The target was the mRNA interferase RelE/StbE from Actinomycetes.

Target sequence: MSGWHLEITRDALKTLGKIDKPMRRRLQTAIDNLADNPRPNGVVALTSEPGYLRLRVGDYRVIYRVEDERLVVVVVDLGHRREIYDR

Starting antibody Fv, numbered sequentially along each chain: VH: EVQLVESGGGLVKPGGSLRLSCAASGFNISDNPMHWVRQAPGKGLEWVSSIITVLSIIYYADSVKGRFTISRDNSGNSLFLQMNSLRVEDTAVYYCARTSFDTISLRQGNDADNWGQGTLVTVSS VL: QSVLTQTPSASGTPGQRVTISCSGSRSNIGRNDVYWFQQFPGAAPQLLIYRNNNRPSGVPARFSGSKSDTSASLAISGLRSEDEAHYYCAAGDSSGRASVFGGGTKVTVL

Modelled complex:
């Protein structure tokens, strides 16, 4: 019984919309799965930004946080691995 | 400054059609969830339809499903509501609204924080 | 249970505290954020409280929101004549594909 809501920042949403359709679908599926399990295997906590998690989807990375009190997963950034590291 | 201006309301007979427009300025309509909310004279607010433009996720109230179609023209920065098979109970002021929060819920929840002035649709014999 | 029930009216004199209730269920209010809207006669609604208990910029501190698993409340402390309006709660339903407004509460300032 998943009870987690998904939220996404406007900037991350714009980035998602610009990604080629096959990869966008993979990212959407991976993000949707966070509503069932906000901390899946292989997720990495960011040391440079405490409280944030990173999910890998092929060559792409999804940066998000979990707000346990609201049962909300907030996607704050996503992009190609080269672009995310510079952030 | 953000503005939303609705138009296209009027008097129409049951079974007829109208197309409502909402001209947006001060922001790019493709970047925000957009909504139609209506209010029958002397009654409360009723959510009608929403679109999360980037992902083309569209929701309709059960009362309008199959009769109303929400759409947008990003180049013209406008939102539309095509209303077919109109009924007397569709009589209302129709508001266009936007959600401008930095984070956007992918669940529908009536979180609009910018509203137009409304346009009146009257459906009567 | 996707219907949100509000008392139809509330009243007070200037300076009093008025509380407006919004009754729902665990499947709507309990799992979703609650929003409150203020509407003056002849005007469009305006967002008053978002995500249960937050005020947008420009909304006075005398307005406050709270919720439990099945209900939400809007409180107006220090009631003023300009608070005379209709107030609507709103939340998403259990499906996440639809949302509902409460029936509205008319606040009268005596």
């Amino acid at each position: 019984m998943s009870g987690w809501h998904l939220e996404i920042t406007r900037d991350a949403l714009k980035t998602l919309g610009k990604i080629d359709k096959p990869m966008r679908r993979r990212l959407q599926t991976a993000i949707d799965n966070l509503a069932d399990n906000p901390r899946p295997n292989g997720v990495v906590a960011l040391t440079s930004e405490p409280g944030y998690l990173r999910l890998r989807v092929g060559d792409y990375r999804v940066i998000y946080r979990v707000e346990d009190e609201r049962l909300v997963v907030v996607v704050v950034d996503l992009g190609h691995r080269r672009e995310i590291y510079d952030r | 400054e953000v503005q939303l201006v609705e138009s296209g309301g009027g008097l129409v007979k049951p079974g007829g059609s109208l197309r409502l427009s909402c001209a947006a300025s001060g922001f790019n309509i493709s970047d925000n969830p957009m909504h139609w909310v209506r209010q029958a004279p002397g009654k409360g607010l009723e959510w009608v339809s929403s679109i999360i433009t980037v992902l083309s996720i569209i929701y309709y109230a059960d009362s309008v499903k199959g009769r109303f179609t929400i759409s947008r023209d990003n180049s013209g920065n406008s939102l539309f509501l095509q209303m077919n098979s109109l009924r007397v109970e569709d009589t209302a002021v129709y508001y266009c609204a936007r959600t401008s929060f930095d984070t956007i819920s992918l669940r529908q929840g009536n979180d609009a924080d910018n509203w137009g002035q409304g346009t009146l649709v009257t459906v009567s014999s | 249970q996707s219907v949100l029930t509000q008392t139809p009216s509330a009243s007070g004199t200037p300076g009093q505290r008025v509380t407006i209730s919004c009754s729902g269920s665990r499947s709507n209010i309990g799992r979703n954020d609650v929003y409150w809207f203020q509407q003056f006669p002849g005007a469009a609604p305006q967002l008053l409280i978002y995500r249960n208990n937050n005020r947008p910029s420009g909304v006075p501190a005398r307005f406050s929101g709270s919720k439990s698993d099945t209900s939400a409340s809007l409180a107006i402390s220090g009631l003023r004549s300009e608070d005379e309006a209709h107030y609507y709660c709103a939340a998403g339903d259990s499906s996440g594909r639809a949302s509902v407004f409460g029936g509205g509460t008319k606040v009268t300032v005596l």

Every structure and effect described here came from computational prediction, and none was measured.

## Trial 1

Heavy D31->Y + light A98->R ranked far higher than the starting design. In CDR-H1, D31 had packed against K14 on a target helix and formed a salt bridge with it. Tyrosine gave up the charge pair but kept the packing, and a broad ring plausibly suits the long aliphatic stem of lysine. Nearby, heavy V54 took over contact with target L16 from heavy L55, which gained a backbone hydrogen bond to target Q28. Light position 98, in CDR-L3, made no lasting contact with either side chain. Neither replacement was tested alone, and both entered the running best.

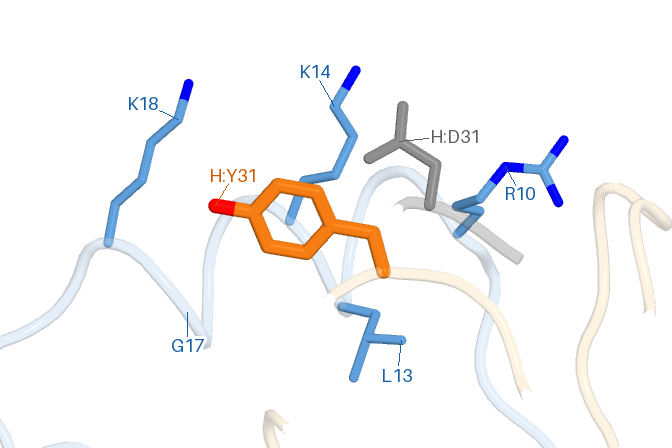
Heavy D31->Y beside target R10, L13, K14, G17 and K18, with the old side chain gray, the new one orange and target residues blue. Dashes in these pictures mark polar contacts in a single prediction; some don't hold up in repeat predictions, and the text doesn't count them.

## Trial 2

Heavy S105->N + heavy D111->V + light R98->A was predicted to boost binding greatly. The replaced residues' own contacts did not explain this. Heavy position 105, in CDR-H3, only grazed target L6 and E7 before and after, and the other two made no stable contact.

The difference showed elsewhere in CDR-H3. Heavy T103 shifted from target E7 to T9. Heavy R107 left target H5, packed on L6 and hydrogen-bonded to the backbone of D32. In this design it also lay against target A35 and formed salt bridges with D32 and D36 on the same helix. The replacements may have acted through the shape of the loop. This became the running best, with the light chain back at its starting sequence.

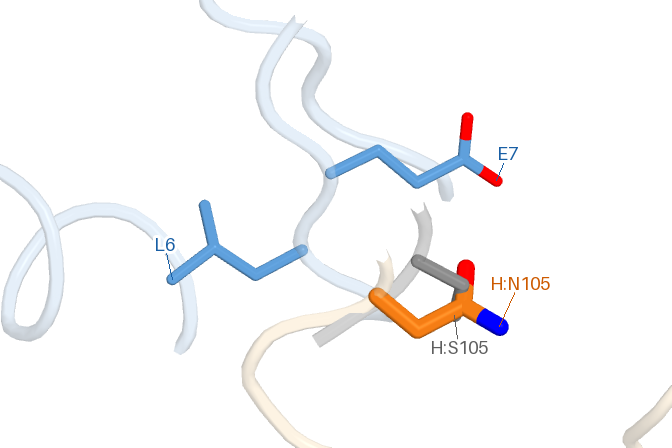
Heavy S105->N with target L6 and E7.

## Trial 3

With heavy T103->I + heavy R107->T, predicted affinity decreased sharply. T103 had packed on T9 in a target strand, and isoleucine kept its branched shape without the hydroxyl. Threonine at 107 had neither the length nor the charge to pair with target D32 and D36. The variant could not be placed reliably on the target, so its contacts and the share of each replacement stayed unknown. Both were dropped.

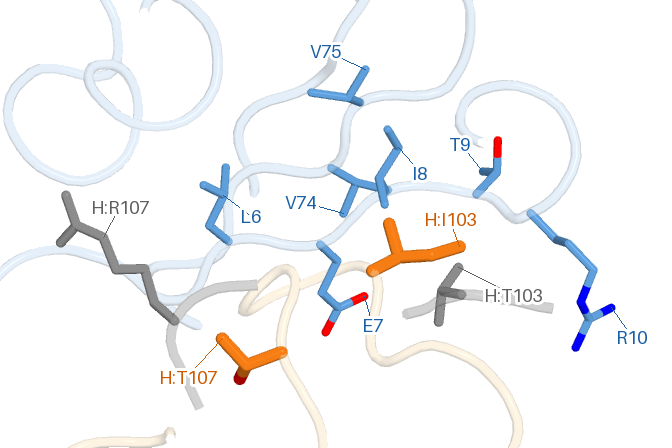
Heavy T103->I + heavy R107->T laid onto the earlier design's pose, with target L6, E7, I8, T9 and R10.

## Trial 4

Heavy F101->Y + heavy I104->L + heavy R107->Y ranked lower than the running best. Y101 preserved the backbone hydrogen bond to target R10. L104 likewise kept the backbone pairing with target I8 and the packing on R10. Y107 packed against target D32 and hydrogen-bonded to it, but the salt bridges and the packing on L6 and A35 disappeared. Heavy L55 also lost its hydrogen bond to target Q28. Position 107 was the most visibly altered of the replaced sites, though not a proven cause, and the set was not kept.

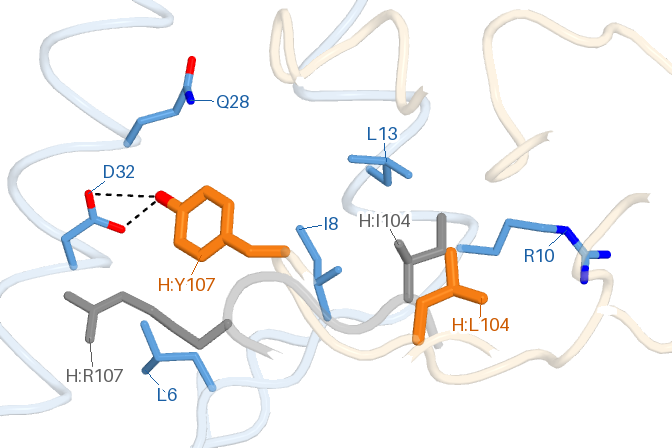
Heavy R107->Y + heavy I104->L with target L6, I8, R10 and D32, the old binder laid onto the new pose.

## Trial 5

A large drop in predicted affinity followed heavy T99->I + heavy T103->V + heavy R107->F. T99, at the base of CDR-H3, had made no regular contact with the target. Valine at 103 matched threonine in shape, while phenylalanine at 107 offered the target's aspartates neither a charge nor a hydrogen bond. No dependable pose emerged to show which change mattered, and the running best stood.

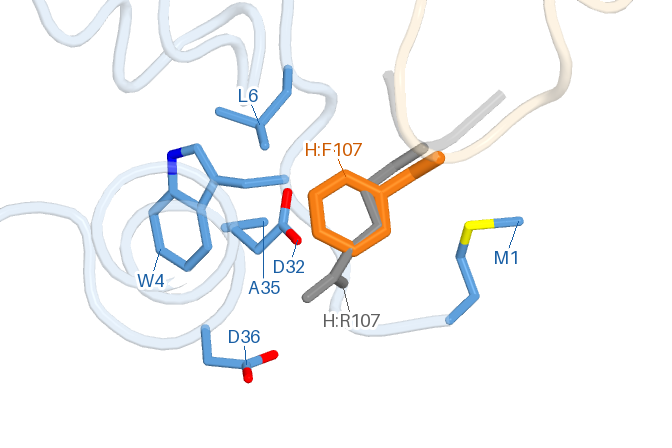
Heavy R107->F among target W4, L6, D32, A35 and D36.

## Trial 6

Heavy F101->Y + heavy N105->L + heavy R107->I was predicted to diminish binding severely. L105 packed on target E7, which asparagine had only brushed, but Y101 lost the backbone hydrogen bond to target R10 and hardly reached it. I107 retained only the packing on target L6, with nothing holding the helix at D32, A35 and D36. The added hydrophobic contact apparently did not repay these losses, and nothing was carried forward.

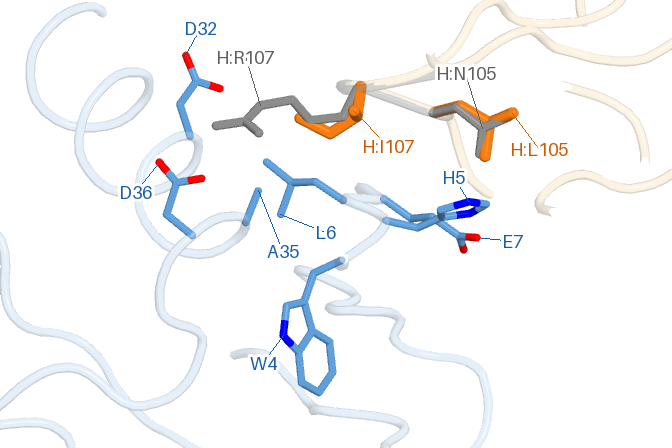
Heavy R107->I + heavy N105->L with target L6, E7, D32, A35 and D36.

## Trial 7

Heavy R107->T + heavy Q108->I ranked far lower. Q108 had packed on H5 in the target strand, next to the arginine's site. The pair exchanged long, flexible polar residues for short, branched ones, which may have suited this stretch of CDR-H3 poorly. The modelled pose was too uncertain to check that idea, and the pair was discarded.

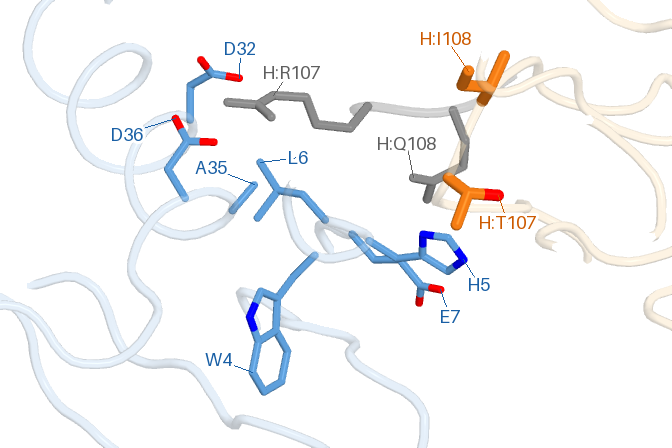
Heavy R107->T + heavy Q108->I laid onto the earlier design's pose, with target H5, L6, D32, A35 and D36.

## Trial 8

Predicted affinity decreased steeply with heavy L55->T + heavy I104->L + heavy R107->K. In CDR-H2, L55 had packed on target L13 and Q28, and threonine offered less nonpolar surface. L104 had kept its contacts in trial 4. Lysine preserved the charge at 107, but not the flat guanidinium group that can hydrogen-bond in several directions. Without a trustworthy pose, the loss could not be assigned to any one replacement, and none was retained.

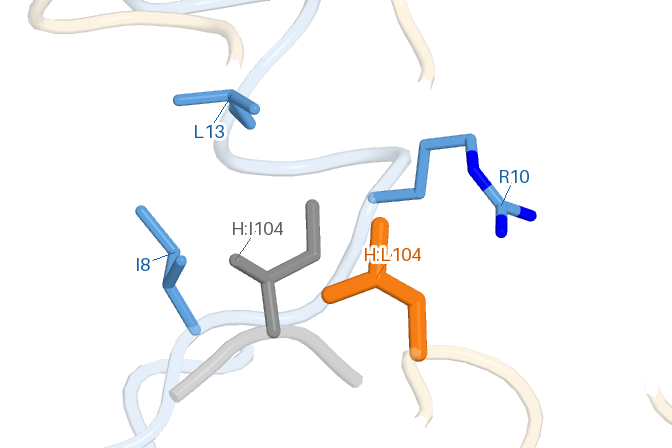
Heavy I104->L laid onto the earlier design's pose, with target I8, R10 and L13.

## Trial 9

Heavy S56->G + heavy R107->W ranked lower. Position 56, in CDR-H2, only skimmed target R25 as serine or glycine. W107 packed on target L6 and D32 but formed no salt bridge. Along the loop, heavy I104 traded its packing on target R10 for I8, and heavy Q108 left target H5. As with tyrosine, an aromatic ring seemed an incomplete substitute for arginine beside an acidic patch. The running best was unchanged.

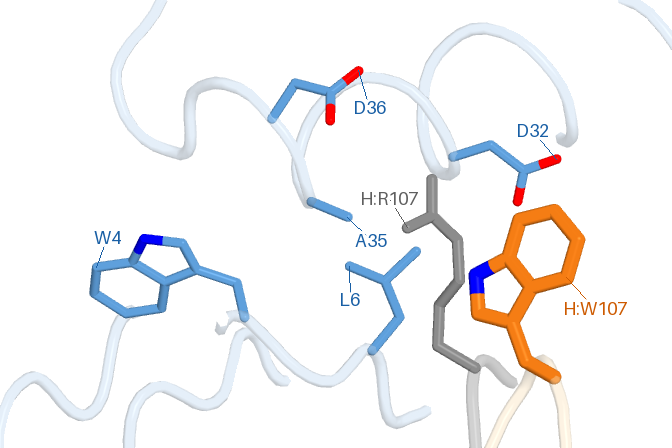
Heavy R107->W with target W4, L6, D32, A35 and D36.

## Trial 10

For heavy I52->V + heavy R107->K, the prediction was greatly diminished binding. I52, in CDR-H2, had been in marginal contact with target L13, and valine shortened it by a carbon. Both replacements were conservative, yet the complex could not be modelled with confidence. Together with trial 8, this suggested that positive charge alone was not enough at 107, although lysine was never tested by itself. Neither was kept.

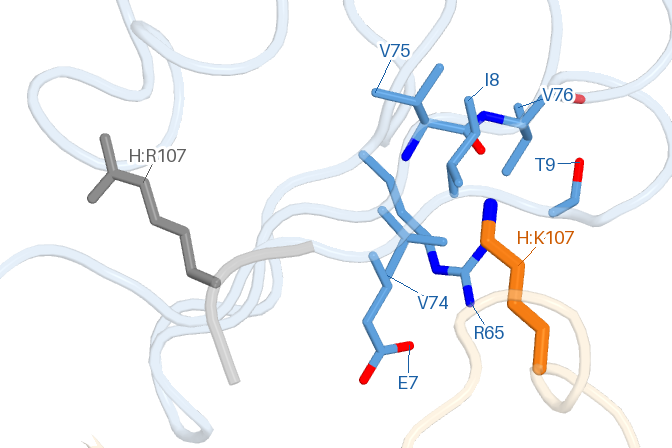
Heavy R107->K laid onto the earlier design's pose, with target E7, I8, T9, R65 and V74.

## Trial 11

Heavy Y31->R + heavy I104->P fell far lower in the ranking. Y31 had packed on target R10 and K14, so arginine brought a positive charge to an already positive surface. I104 had paired its backbone with target I8, and proline lacks the amide hydrogen used in strand pairing. Either could have done the damage, but no reliable pose was obtained. Both were set aside.

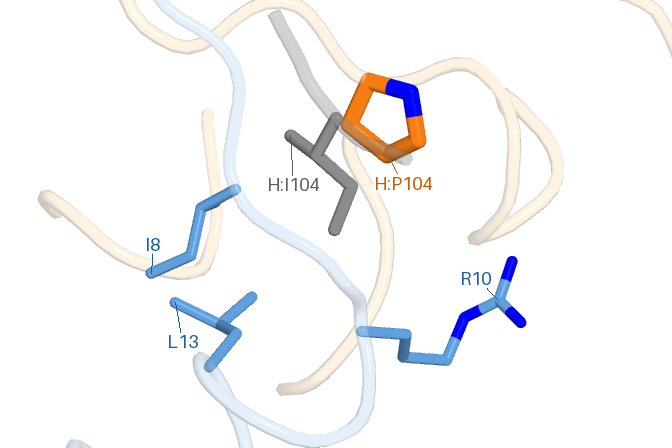
Heavy I104->P laid onto the earlier design's pose, with target I8, R10 and L13.

## Trial 12

Heavy F101->S + heavy R107->T left predicted affinity essentially unchanged. S101 kept the backbone hydrogen bond to target R10, which needed no aromatic ring. T107 gave up the acidic helix and settled on the strand, packing on target H5 and L6 and hydrogen-bonding to H5 and the L6 backbone.

The salt bridges were therefore not indispensable, and threonine alone could not account for trials 3 and 7. Its new contacts may have compensated, or S101 may have offset a loss. The running best stayed in place.

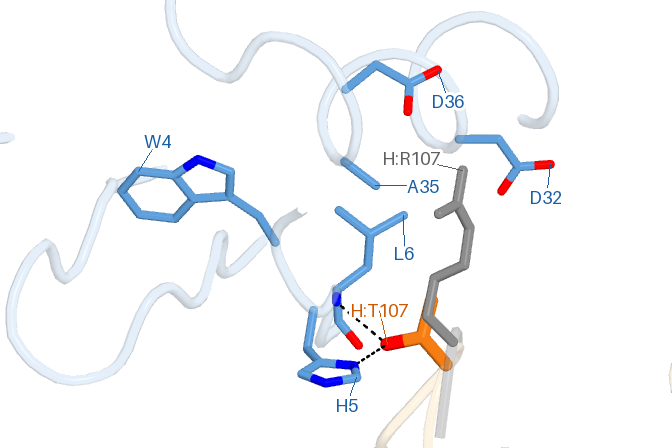
Heavy R107->T with target H5, L6, D32, A35 and D36.

## Trial 13

Heavy Y31->N + heavy S56->G + heavy Q108->L was predicted to diminish binding by a wide margin. The smaller N31 still packed on target K14 but no longer on R10. G56 lost a faint contact with target R25, and L108 did not maintain the packing on target H5. Heavy R107, although unchanged, lost its packing on target L6 and A35 and its salt bridge with D36. New hydrogen bonds from light R31 and S94 to target H5 apparently did not compensate, and the set was dropped.

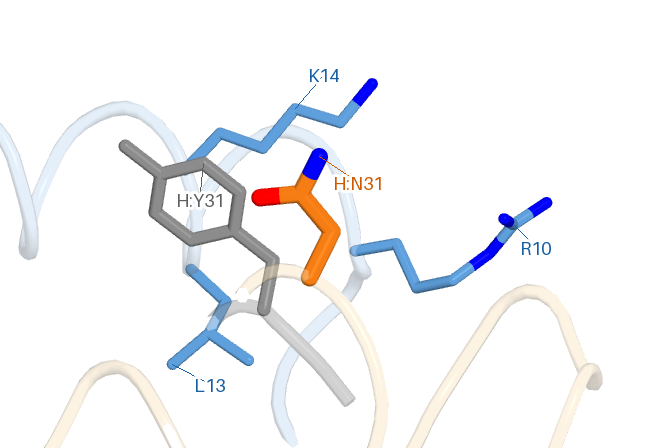
Heavy Y31->N with target R10, L13 and K14.

## Trial 14

Predicted affinity increased with heavy S30->D + heavy F101->S + heavy T103->I. I103 packed on both E7 and T9 of the target, where threonine had packed only on T9, so the larger nonpolar side chain seemed to cover the strand better. S101 again kept the backbone hydrogen bond to target R10, and position 30, in CDR-H1, made no persistent contact. Packing also spread, with heavy Y31 reaching target L13, heavy L55 reaching L16 and heavy I104 reaching I8.

I103 had fared badly alongside T107 in trial 3, so its effect appeared to depend on the accompanying replacements. None could be credited alone, and all three joined the running best.

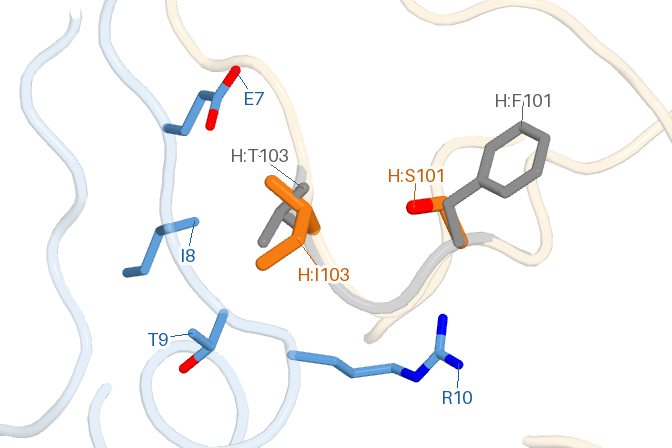
Heavy T103->I + heavy F101->S with target E7, I8, T9 and R10.

## Trial 15

Heavy I52->F + heavy S100->D ranked lower than the new running best. F52 packed on target L13, which isoleucine had only grazed, and D100 formed a salt bridge with target R10 in place of a backbone hydrogen bond. However, heavy Y31 lost its packing on target R10 and L13 while gaining G17, and heavy N32 lost its hydrogen bond to R10. The new contacts may simply have displaced better ones, and the pair was not adopted.

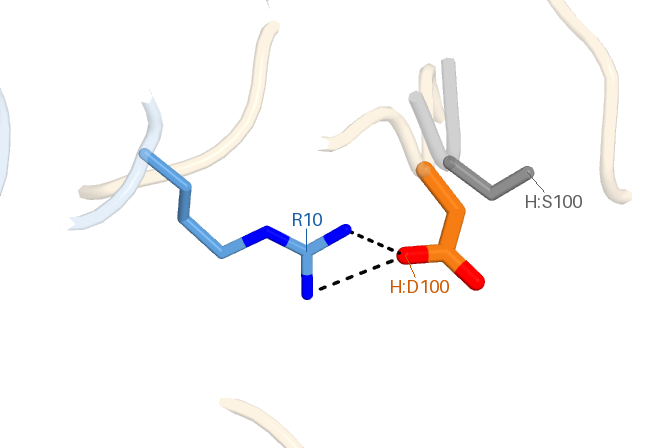
Heavy S100->D with target R10.

## The best design and what the predictions favored

The design from trial 14 was the best overall and ranked far higher than the start, with a confidently predicted interface. It carried heavy S30->D + D31->Y + F101->S + T103->I + S105->N + D111->V and the original light chain.

Final sequence: VH: EVQLVESGGGLVKPGGSLRLSCAASGFNIDYNPMHWVRQAPGKGLEWVSSIITVLSIIYYADSVKGRFTISRDNSGNSLFLQMNSLRVEDTAVYYCARTSSDIINLRQGNVADNWGQGTLVTVSS VL: QSVLTQTPSASGTPGQRVTISCSGSRSNIGRNDVYWFQQFPGAAPQLLIYRNNNRPSGVPARFSGSKSDTSASLAISGLRSEDEAHYYCAAGDSSGRASVFGGGTKVTVL

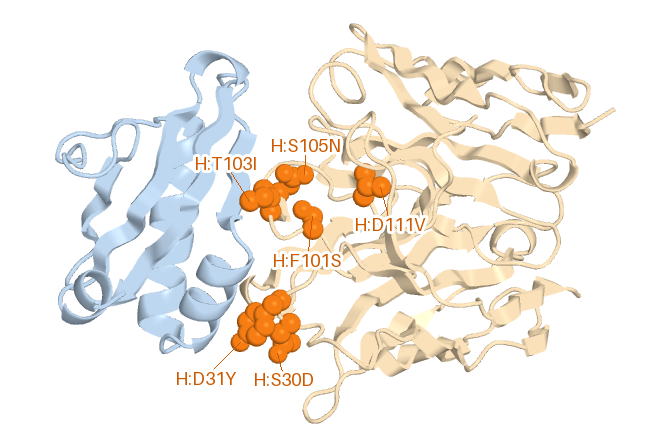
The whole final complex, with the target pale blue, the binder pale orange and side chains that differ from the start as orange spheres.

The predictions favored a CDR-H3 running along the target strand, with the backbones of heavy D102, I104 and L106 pairing with target R10, I8 and L6. Nonpolar side chains at heavy 103, 104 and 106 covered this stretch, D102 balanced the charge of R10, and serine sufficed at heavy 101. On the helix bearing target L13 and K14, the favored partners were an aromatic heavy Y31 and aliphatic heavy V54 and L55. Arginine at heavy 107 suited target D32 and D36, with threonine a workable alternative in one context. Target H5 was met by polar residues: heavy Q108, light R31 and light S94.

Although always tested in combination, the changes the predictions disfavored were proline at heavy 104, arginine or asparagine at heavy 31, hydrophobic residues at heavy 108, and aromatic, hydrophobic or lysine side chains at heavy 107. They also argued against adding contacts to target R10 and L13 at the expense of those made by CDR-H1.